# An antibody Fv against a thioredoxin-like [2Fe-2S] ferredoxin

The target was this ferredoxin sequence from Eubacteriales: MIVTICIGSSCHLKGSREIVHTLESLIKEYKVEEQVQLTGSFCMGECVKGVCVKVDDKSYSLNPSNTKEFFMQEVLGGLEDECH

The starting antibody Fv was: VH: QVQLQQSDAELVKPGASVKISCKASGYFGPNSKMHWAKQKPEQGLEWIGYINPYDGKIKYNEKFKGKATLTADKSSSTAYMQLNSLTSEDSAVYFCKRGPFSHWGQGTTLTVSS VL: DIQMTQSPASLSVSVGETVTITCRASENIGVFLAWYQQKQGKSPQLLVYAASNLGDGVPSRFSGSGSGTQYSLKINSLQSEDFGSYYCQHSYSAPSTFGGGTRLEIK

The site included the target's Tyr30, strand residues Lys58 and Tyr60, a helical stretch from Met72 to Leu79, and a tail carrying the acidic Glu80, Asp81 and Glu82. Antibody residues are marked heavy or light and numbered sequentially along each chain; unmarked residues are the target's. All structures and binding effects here were computed, not measured, and may be mistaken.

## The acidic tail and its neighbours

We begin with light Ser93 to Asn and light Ala94 to Ile, at positions that only grazed the tail. Predicted affinity was essentially unchanged, so the starting Fv remained the baseline. Light Ile94 rested against Asp81, but two hydrogen bonds to that aspartate disappeared, perhaps cancelling the gain.

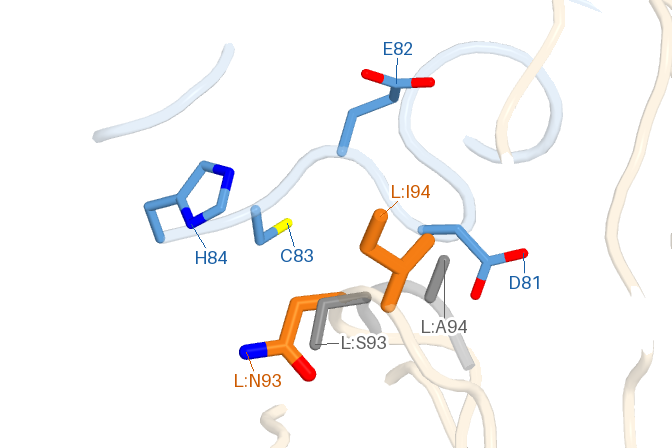
Light Ser93 to Asn and light Ala94 to Ile beside Asp81 through His84, with old side chains gray, new ones orange and target residues blue. Throughout, dashed lines are the polar contacts of just the one model drawn; a bond that most other predictions lack is treated as absent in the text.

Next came heavy Pro30 to Arg, heavy Gly99 to Arg, heavy Pro100 to Ser and light Tyr92 to Ile. Heavy Pro30 had touched Lys58 and Tyr60, while the others lay along the tail. The design matched the baseline in silico. Heavy Ser100 hydrogen-bonded to Glu80 and heavy Arg99 to Gln73, possibly offset by repulsion between heavy Arg30 and Lys58.

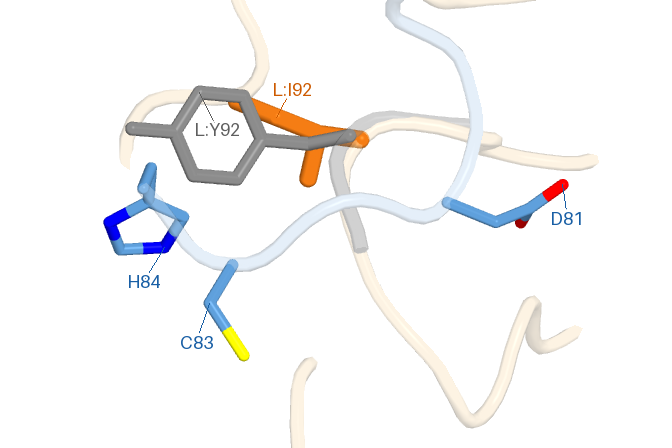
Light Tyr92 to Ile near Asp81, Cys83 and His84.

Heavy Asn31 to Gly was paired with light Ser91 to Asp. The asparagine had hydrogen-bonded to Lys58 and Glu74; the serine had sat against Glu80 and Asp81. Predicted affinity decreased. No reliable pose emerged, but removing a hydrogen-bonding amide and placing an acid among acids were both plausible costs.

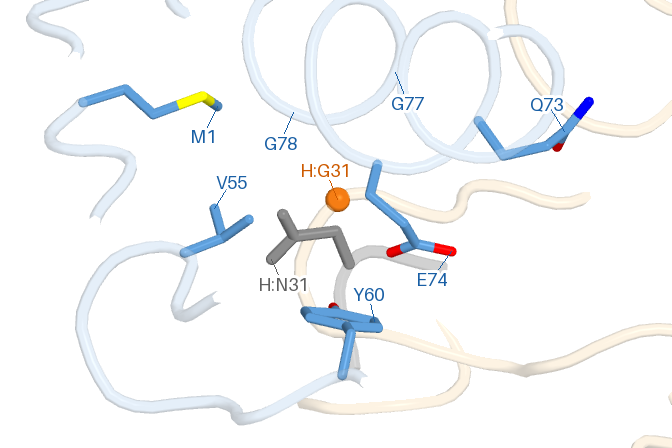
Heavy Asn31 to Gly among Val55, Tyr60, Glu74 and Gly78.

Heavy Tyr50 to Asn replaced a ring touching Asp81 and Glu82, while light Asn53 to Thr altered a contact with Tyr30. This was a better predicted binder and became the baseline. Heavy Asn50 hydrogen-bonded to Asp81, light Thr53 stayed against Tyr30, and heavy Lys97 gained a salt bridge to Glu80. The tail may have settled more favorably, though neither mutation was tested alone.

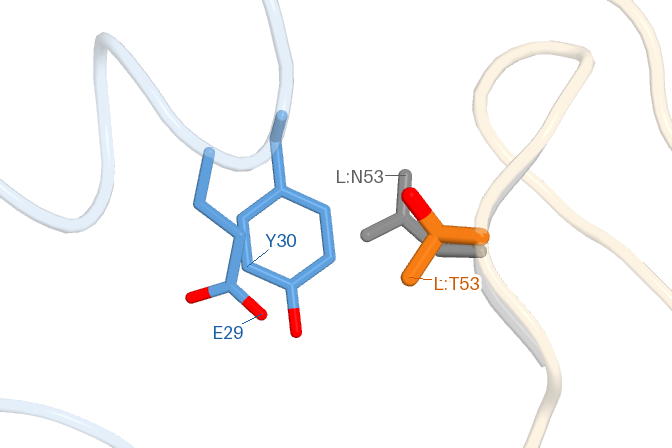
Light Asn53 to Thr beside Glu29 and Tyr30, with the old binder laid onto the new pose.

## The strand, the helix and the tail's base

The following design combined heavy Pro30 to Gly, heavy Lys59 to Arg, heavy Pro100 to Ile and heavy Ser102 to Glu. The old residues had met, respectively, Tyr60, Glu82, Leu76 and, faintly, Gln73. Predicted affinity held steady. Heavy Arg59 preserved the salt bridge to Glu82, and a backbone hydrogen bond from heavy Ile100 to Glu80 perhaps balanced the lost packing against Tyr60.

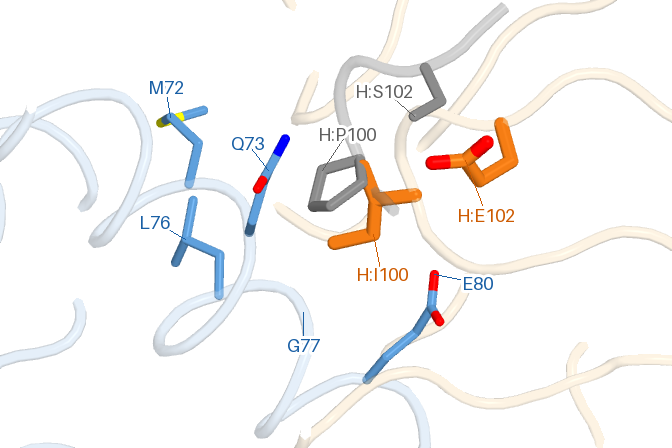
Heavy Pro100 to Ile and heavy Ser102 to Glu near Gln73, Leu76 and Glu80.

Heavy Asn31 to Tyr and light Thr53 to Tyr enlarged residues that had contacted Glu74 and Tyr30, respectively. The pair underperformed in silico. Heavy Tyr31 reached Val55 and light Tyr53 reached Glu29, but the first heavy loop lost hydrogen bonds to Lys58, Tyr60 and Glu74. A bulky ring probably suited that polar network less well than the compact amide.

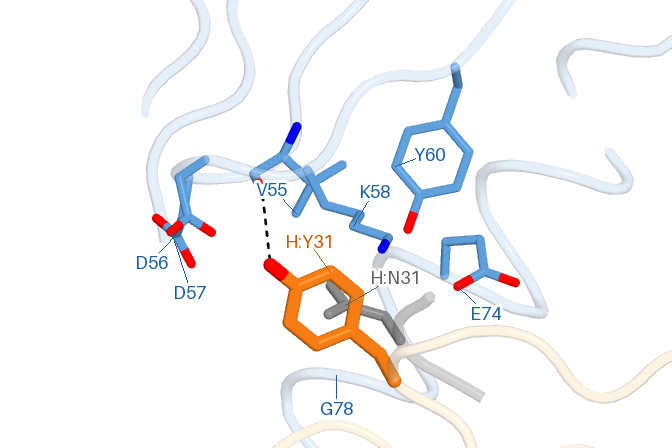
Heavy Asn31 to Tyr among Val55, Lys58, Tyr60 and Glu74.

Then came heavy Pro30 to Trp, against Lys58 and Tyr60, and light Ala50 to Ile, against Tyr30. The result was neither a better nor a poorer predicted binder. Both larger side chains leaned on the same partners as before, suggesting room for bulk but little reward.

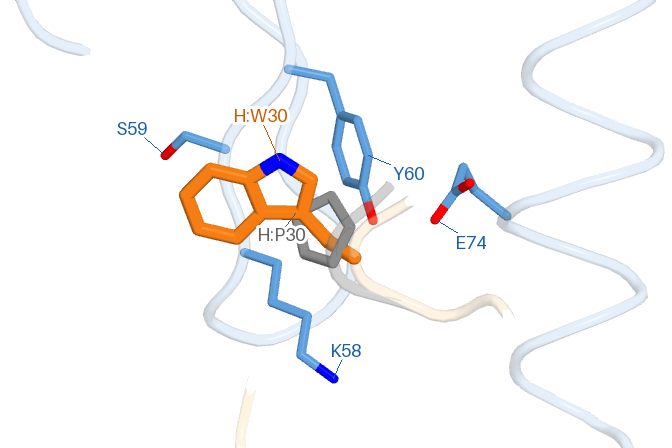
Heavy Pro30 to Trp beside Lys58, Tyr60 and Glu74.

Heavy Gly29 to Asn, heavy Lys33 to Asn, light Val31 to Glu and light Tyr92 to His arrived together. The lysine had bonded to the backbone of Gly78 and Glu80 and paired with Glu82; the others had touched Glu74, Lys31 and the tail. Predicted affinity decreased sharply, and the complex could not be placed with confidence. Losing a positive charge where the helix ends and the acids begin was a likely contributor.

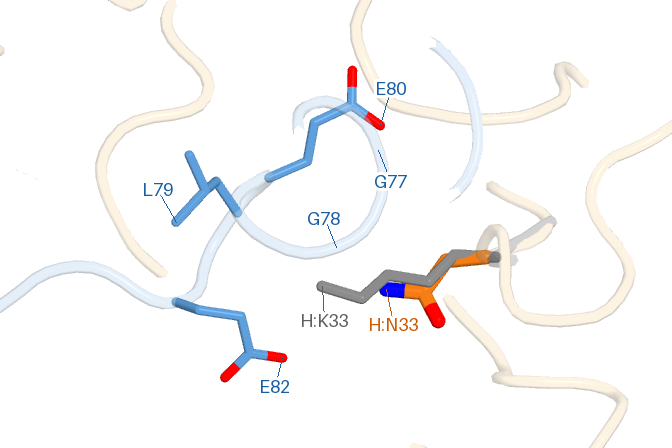
Heavy Lys33 to Asn near Gly78, Glu80 and Glu82, with the variant laid onto the earlier design's pose.

Another design carried heavy Lys33 to Trp, heavy Arg98 to Leu, light Thr53 to Met and light Ser93 to Asn. Beyond the lysine's contacts, the threonine had touched Tyr30, while the arginine and serine had skimmed Gln73 and the tail. It was a far poorer predicted binder, again without a dependable pose. Suspicion fell on the shared loss of heavy Lys33, although neither design isolated it.

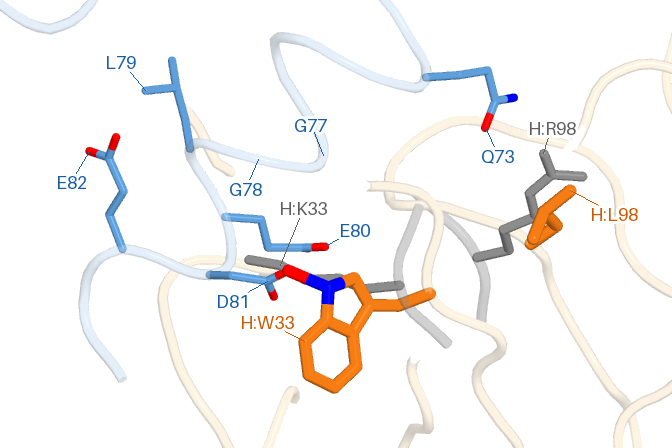
Heavy Lys33 to Trp and heavy Arg98 to Leu near Gln73, Gly78, Glu80 and Glu82.

Heavy Pro100 to Asn changed a residue lying on Leu76, Gly77 and Glu80, and light Tyr49 to Phe changed one on Tyr30. Little effect on affinity was predicted. Heavy Asn100 traded packing for hydrogen bonds to Glu80, and light Phe49 met Met72, apparently an even exchange.

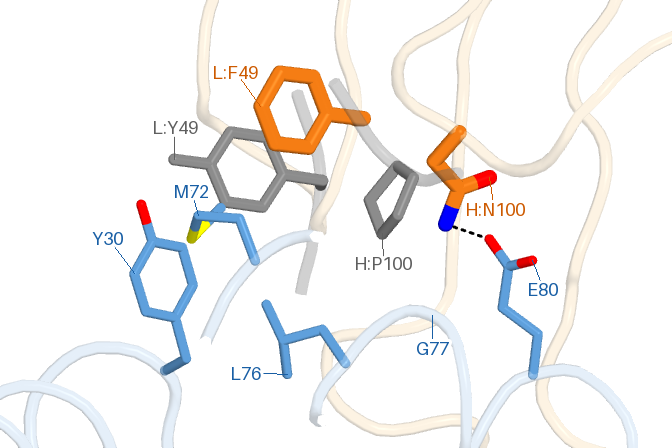
Heavy Pro100 to Asn and light Tyr49 to Phe with Tyr30, Met72, Leu76 and Glu80.

Heavy Pro100 to Leu revisited that spot, alongside heavy Ser32 to Thr, whose serine had hydrogen-bonded to Glu74. This design outperformed the baseline in silico and replaced it. Heavy Thr32 kept the bond, while heavy Leu100 lay against Leu76 and added a backbone hydrogen bond to Glu80. Ser, Ile and Asn had made that backbone bond without a net gain, so side-chain fit at either position may have mattered more.

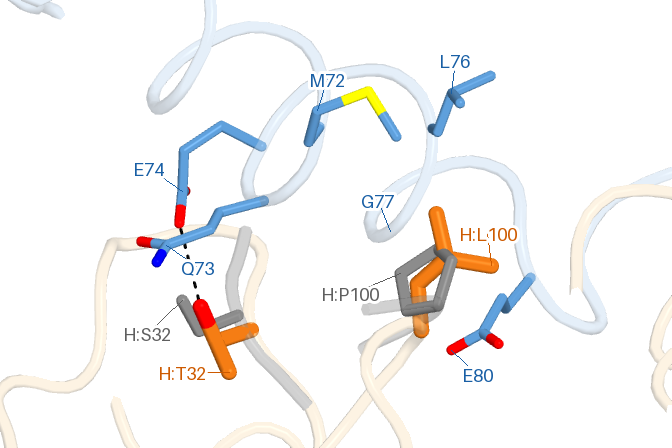
Heavy Pro100 to Leu and heavy Ser32 to Thr near Glu74, Leu76 and Glu80.

## The flanks of the tail and the Tyr30 patch

We turn to heavy Pro30 to Gly, heavy Thr32 to Ile, light Tyr49 to Trp and light Tyr92 to Lys. Their former partners included Tyr60, Glu74, Met72 and Cys83, respectively. Together, these mutations were expected to reduce affinity. Heavy Ile32, lacking a hydroxyl, touched Gln73 instead of bonding to Glu74, and heavy Lys33 lost its salt bridge to Glu82. Either change could have contributed.

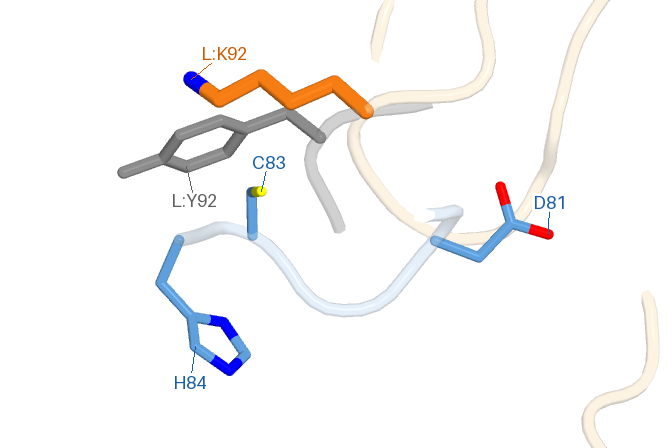
Light Tyr92 to Lys beside Asp81, Cys83 and His84.

Heavy Asn50 to Phe replaced a hydrogen-bond partner of Asp81, while light Ala51 to Thr involved no stable target contact. Predicted affinity stayed level. Heavy Phe50 pressed against Asp81 and light Thr51 remained out of contact, suggesting that the asparagine's bond was dispensable.

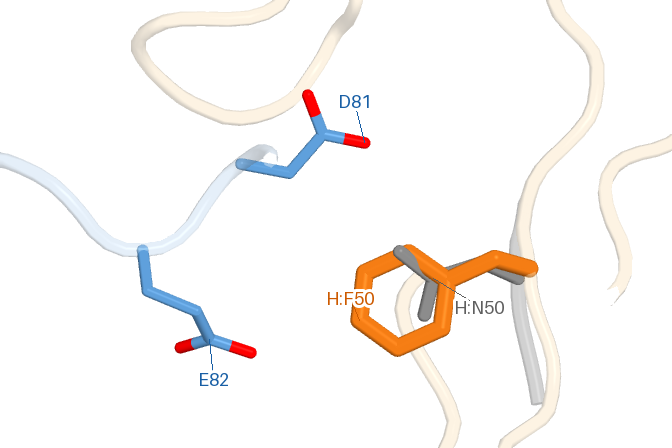
Heavy Asn50 to Phe beside Asp81 and Glu82.

Next were heavy Asn52 to Ile, heavy Ser102 to Glu, light Val31 to Ile and light Ser93 to Tyr. Only the valine had made substantial contact, with Tyr30. Predicted affinity increased, and all four mutations entered the baseline. Light Ile31 spanned Tyr30 and Val32, while the other three merely brushed the target. Broader hydrophobic contact was a plausible explanation, though not one tested separately.

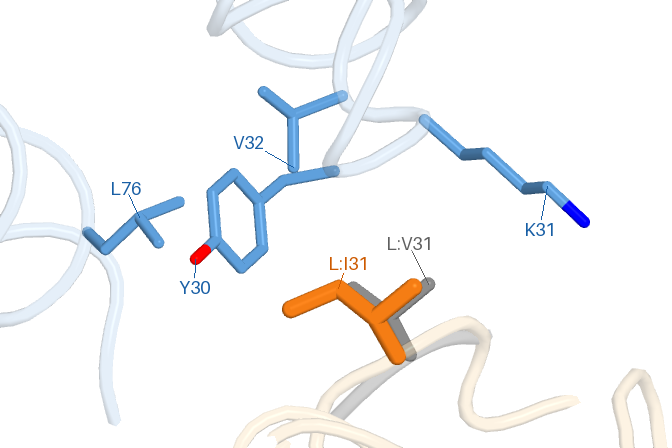
Light Val31 to Ile among Tyr30, Lys31, Val32 and Leu76.

Heavy Phe101 to Leu came with light Tyr92 to Arg, light Tyr93 to Val and light Ser96 to Arg. The phenylalanine had covered Met72 and Gln73, and the light residues had bordered the tail. In silico, the design performed on a par with the baseline. Light Arg96 formed salt bridges to Glu80 and Asp81, but heavy Lys33 switched from Glu82 to Asp81 and the light Tyr92 packing vanished, perhaps evening things out.

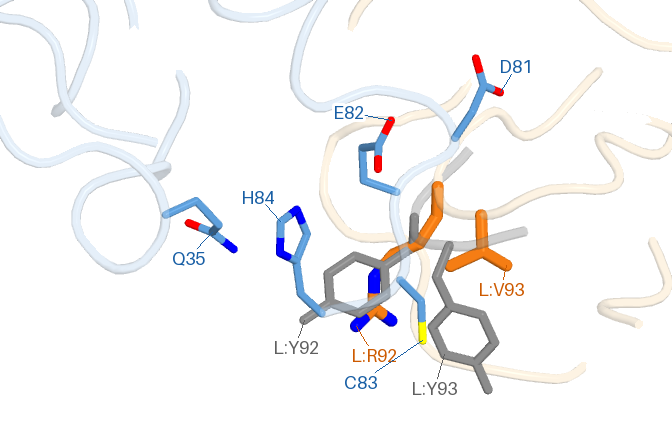
Light Tyr92 to Arg and light Tyr93 to Val along Asp81 through His84.

Heavy Asn50 to Ser, heavy Lys59 to Asn, light Ala94 to Lys and light Ser96 to Ala all changed neighbours of Asp81; heavy Lys59 had also paired with Glu82. Affinity was expected to stay about the same. Both heavy positions largely withdrew, while light Lys94 kept the backbone bond to Asp81. The contacts did not explain why those losses were tolerated.

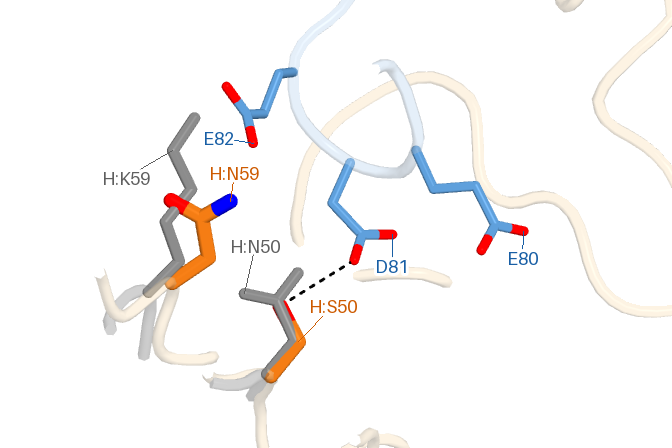
Heavy Lys59 to Asn and heavy Asn50 to Ser near Glu80, Asp81 and Glu82.

## The whole interface

The best design, a far better predicted binder than the start, carried heavy Thr32, Asn50, Ile52, Leu100 and Glu102 with light Ile31, Thr53 and Tyr93. Its interface was confidently modelled, and its sequence was: VH: QVQLQQSDAELVKPGASVKISCKASGYFGPNTKMHWAKQKPEQGLEWIGNIIPYDGKIKYNEKFKGKATLTADKSSSTAYMQLNSLTSEDSAVYFCKRGLFEHWGQGTTLTVSS VL: DIQMTQSPASLSVSVGETVTITCRASENIGIFLAWYQQKQGKSPQLLVYAASTLGDGVPSRFSGSGSGTQYSLKINSLQSEDFGSYYCQHSYYAPSTFGGGTRLEIK

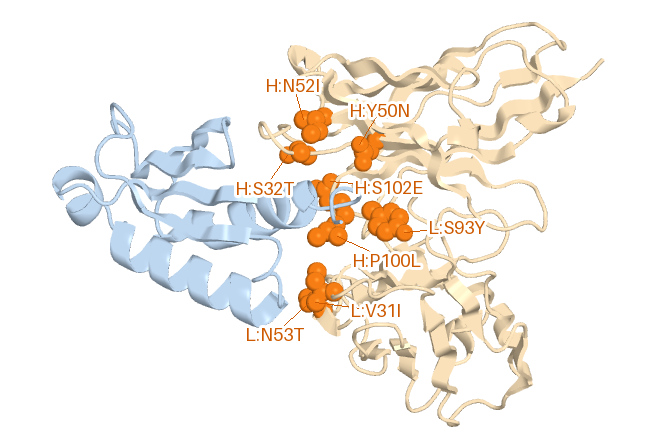
The final complex, with the target pale blue, the binder pale orange and side chains that differ from the start as orange spheres.

So what did this target want? The predictions favored a lysine at heavy 33, between the helix end and the acidic tail, with a compact amide at heavy 31 and a small hydroxyl at heavy 32 facing Glu74. Light 91, 92 and 94 held the tail largely through backbone hydrogen bonds.

Around that polar core, they favored hydrophobic contacts: heavy Leu100 on Leu76, heavy Phe101 on Met72, light Ile31 on Tyr30 and Val32, and light Phe32 on Leu79. Heavy 30, 50 and 59 tolerated varied side chains.

Because mutations always came in groups, the cautions remain inferences. The predictions argued against replacing heavy Lys33, putting glycine or a large ring at heavy 31, removing the hydroxyl at heavy 32, or adding an acid at light 91.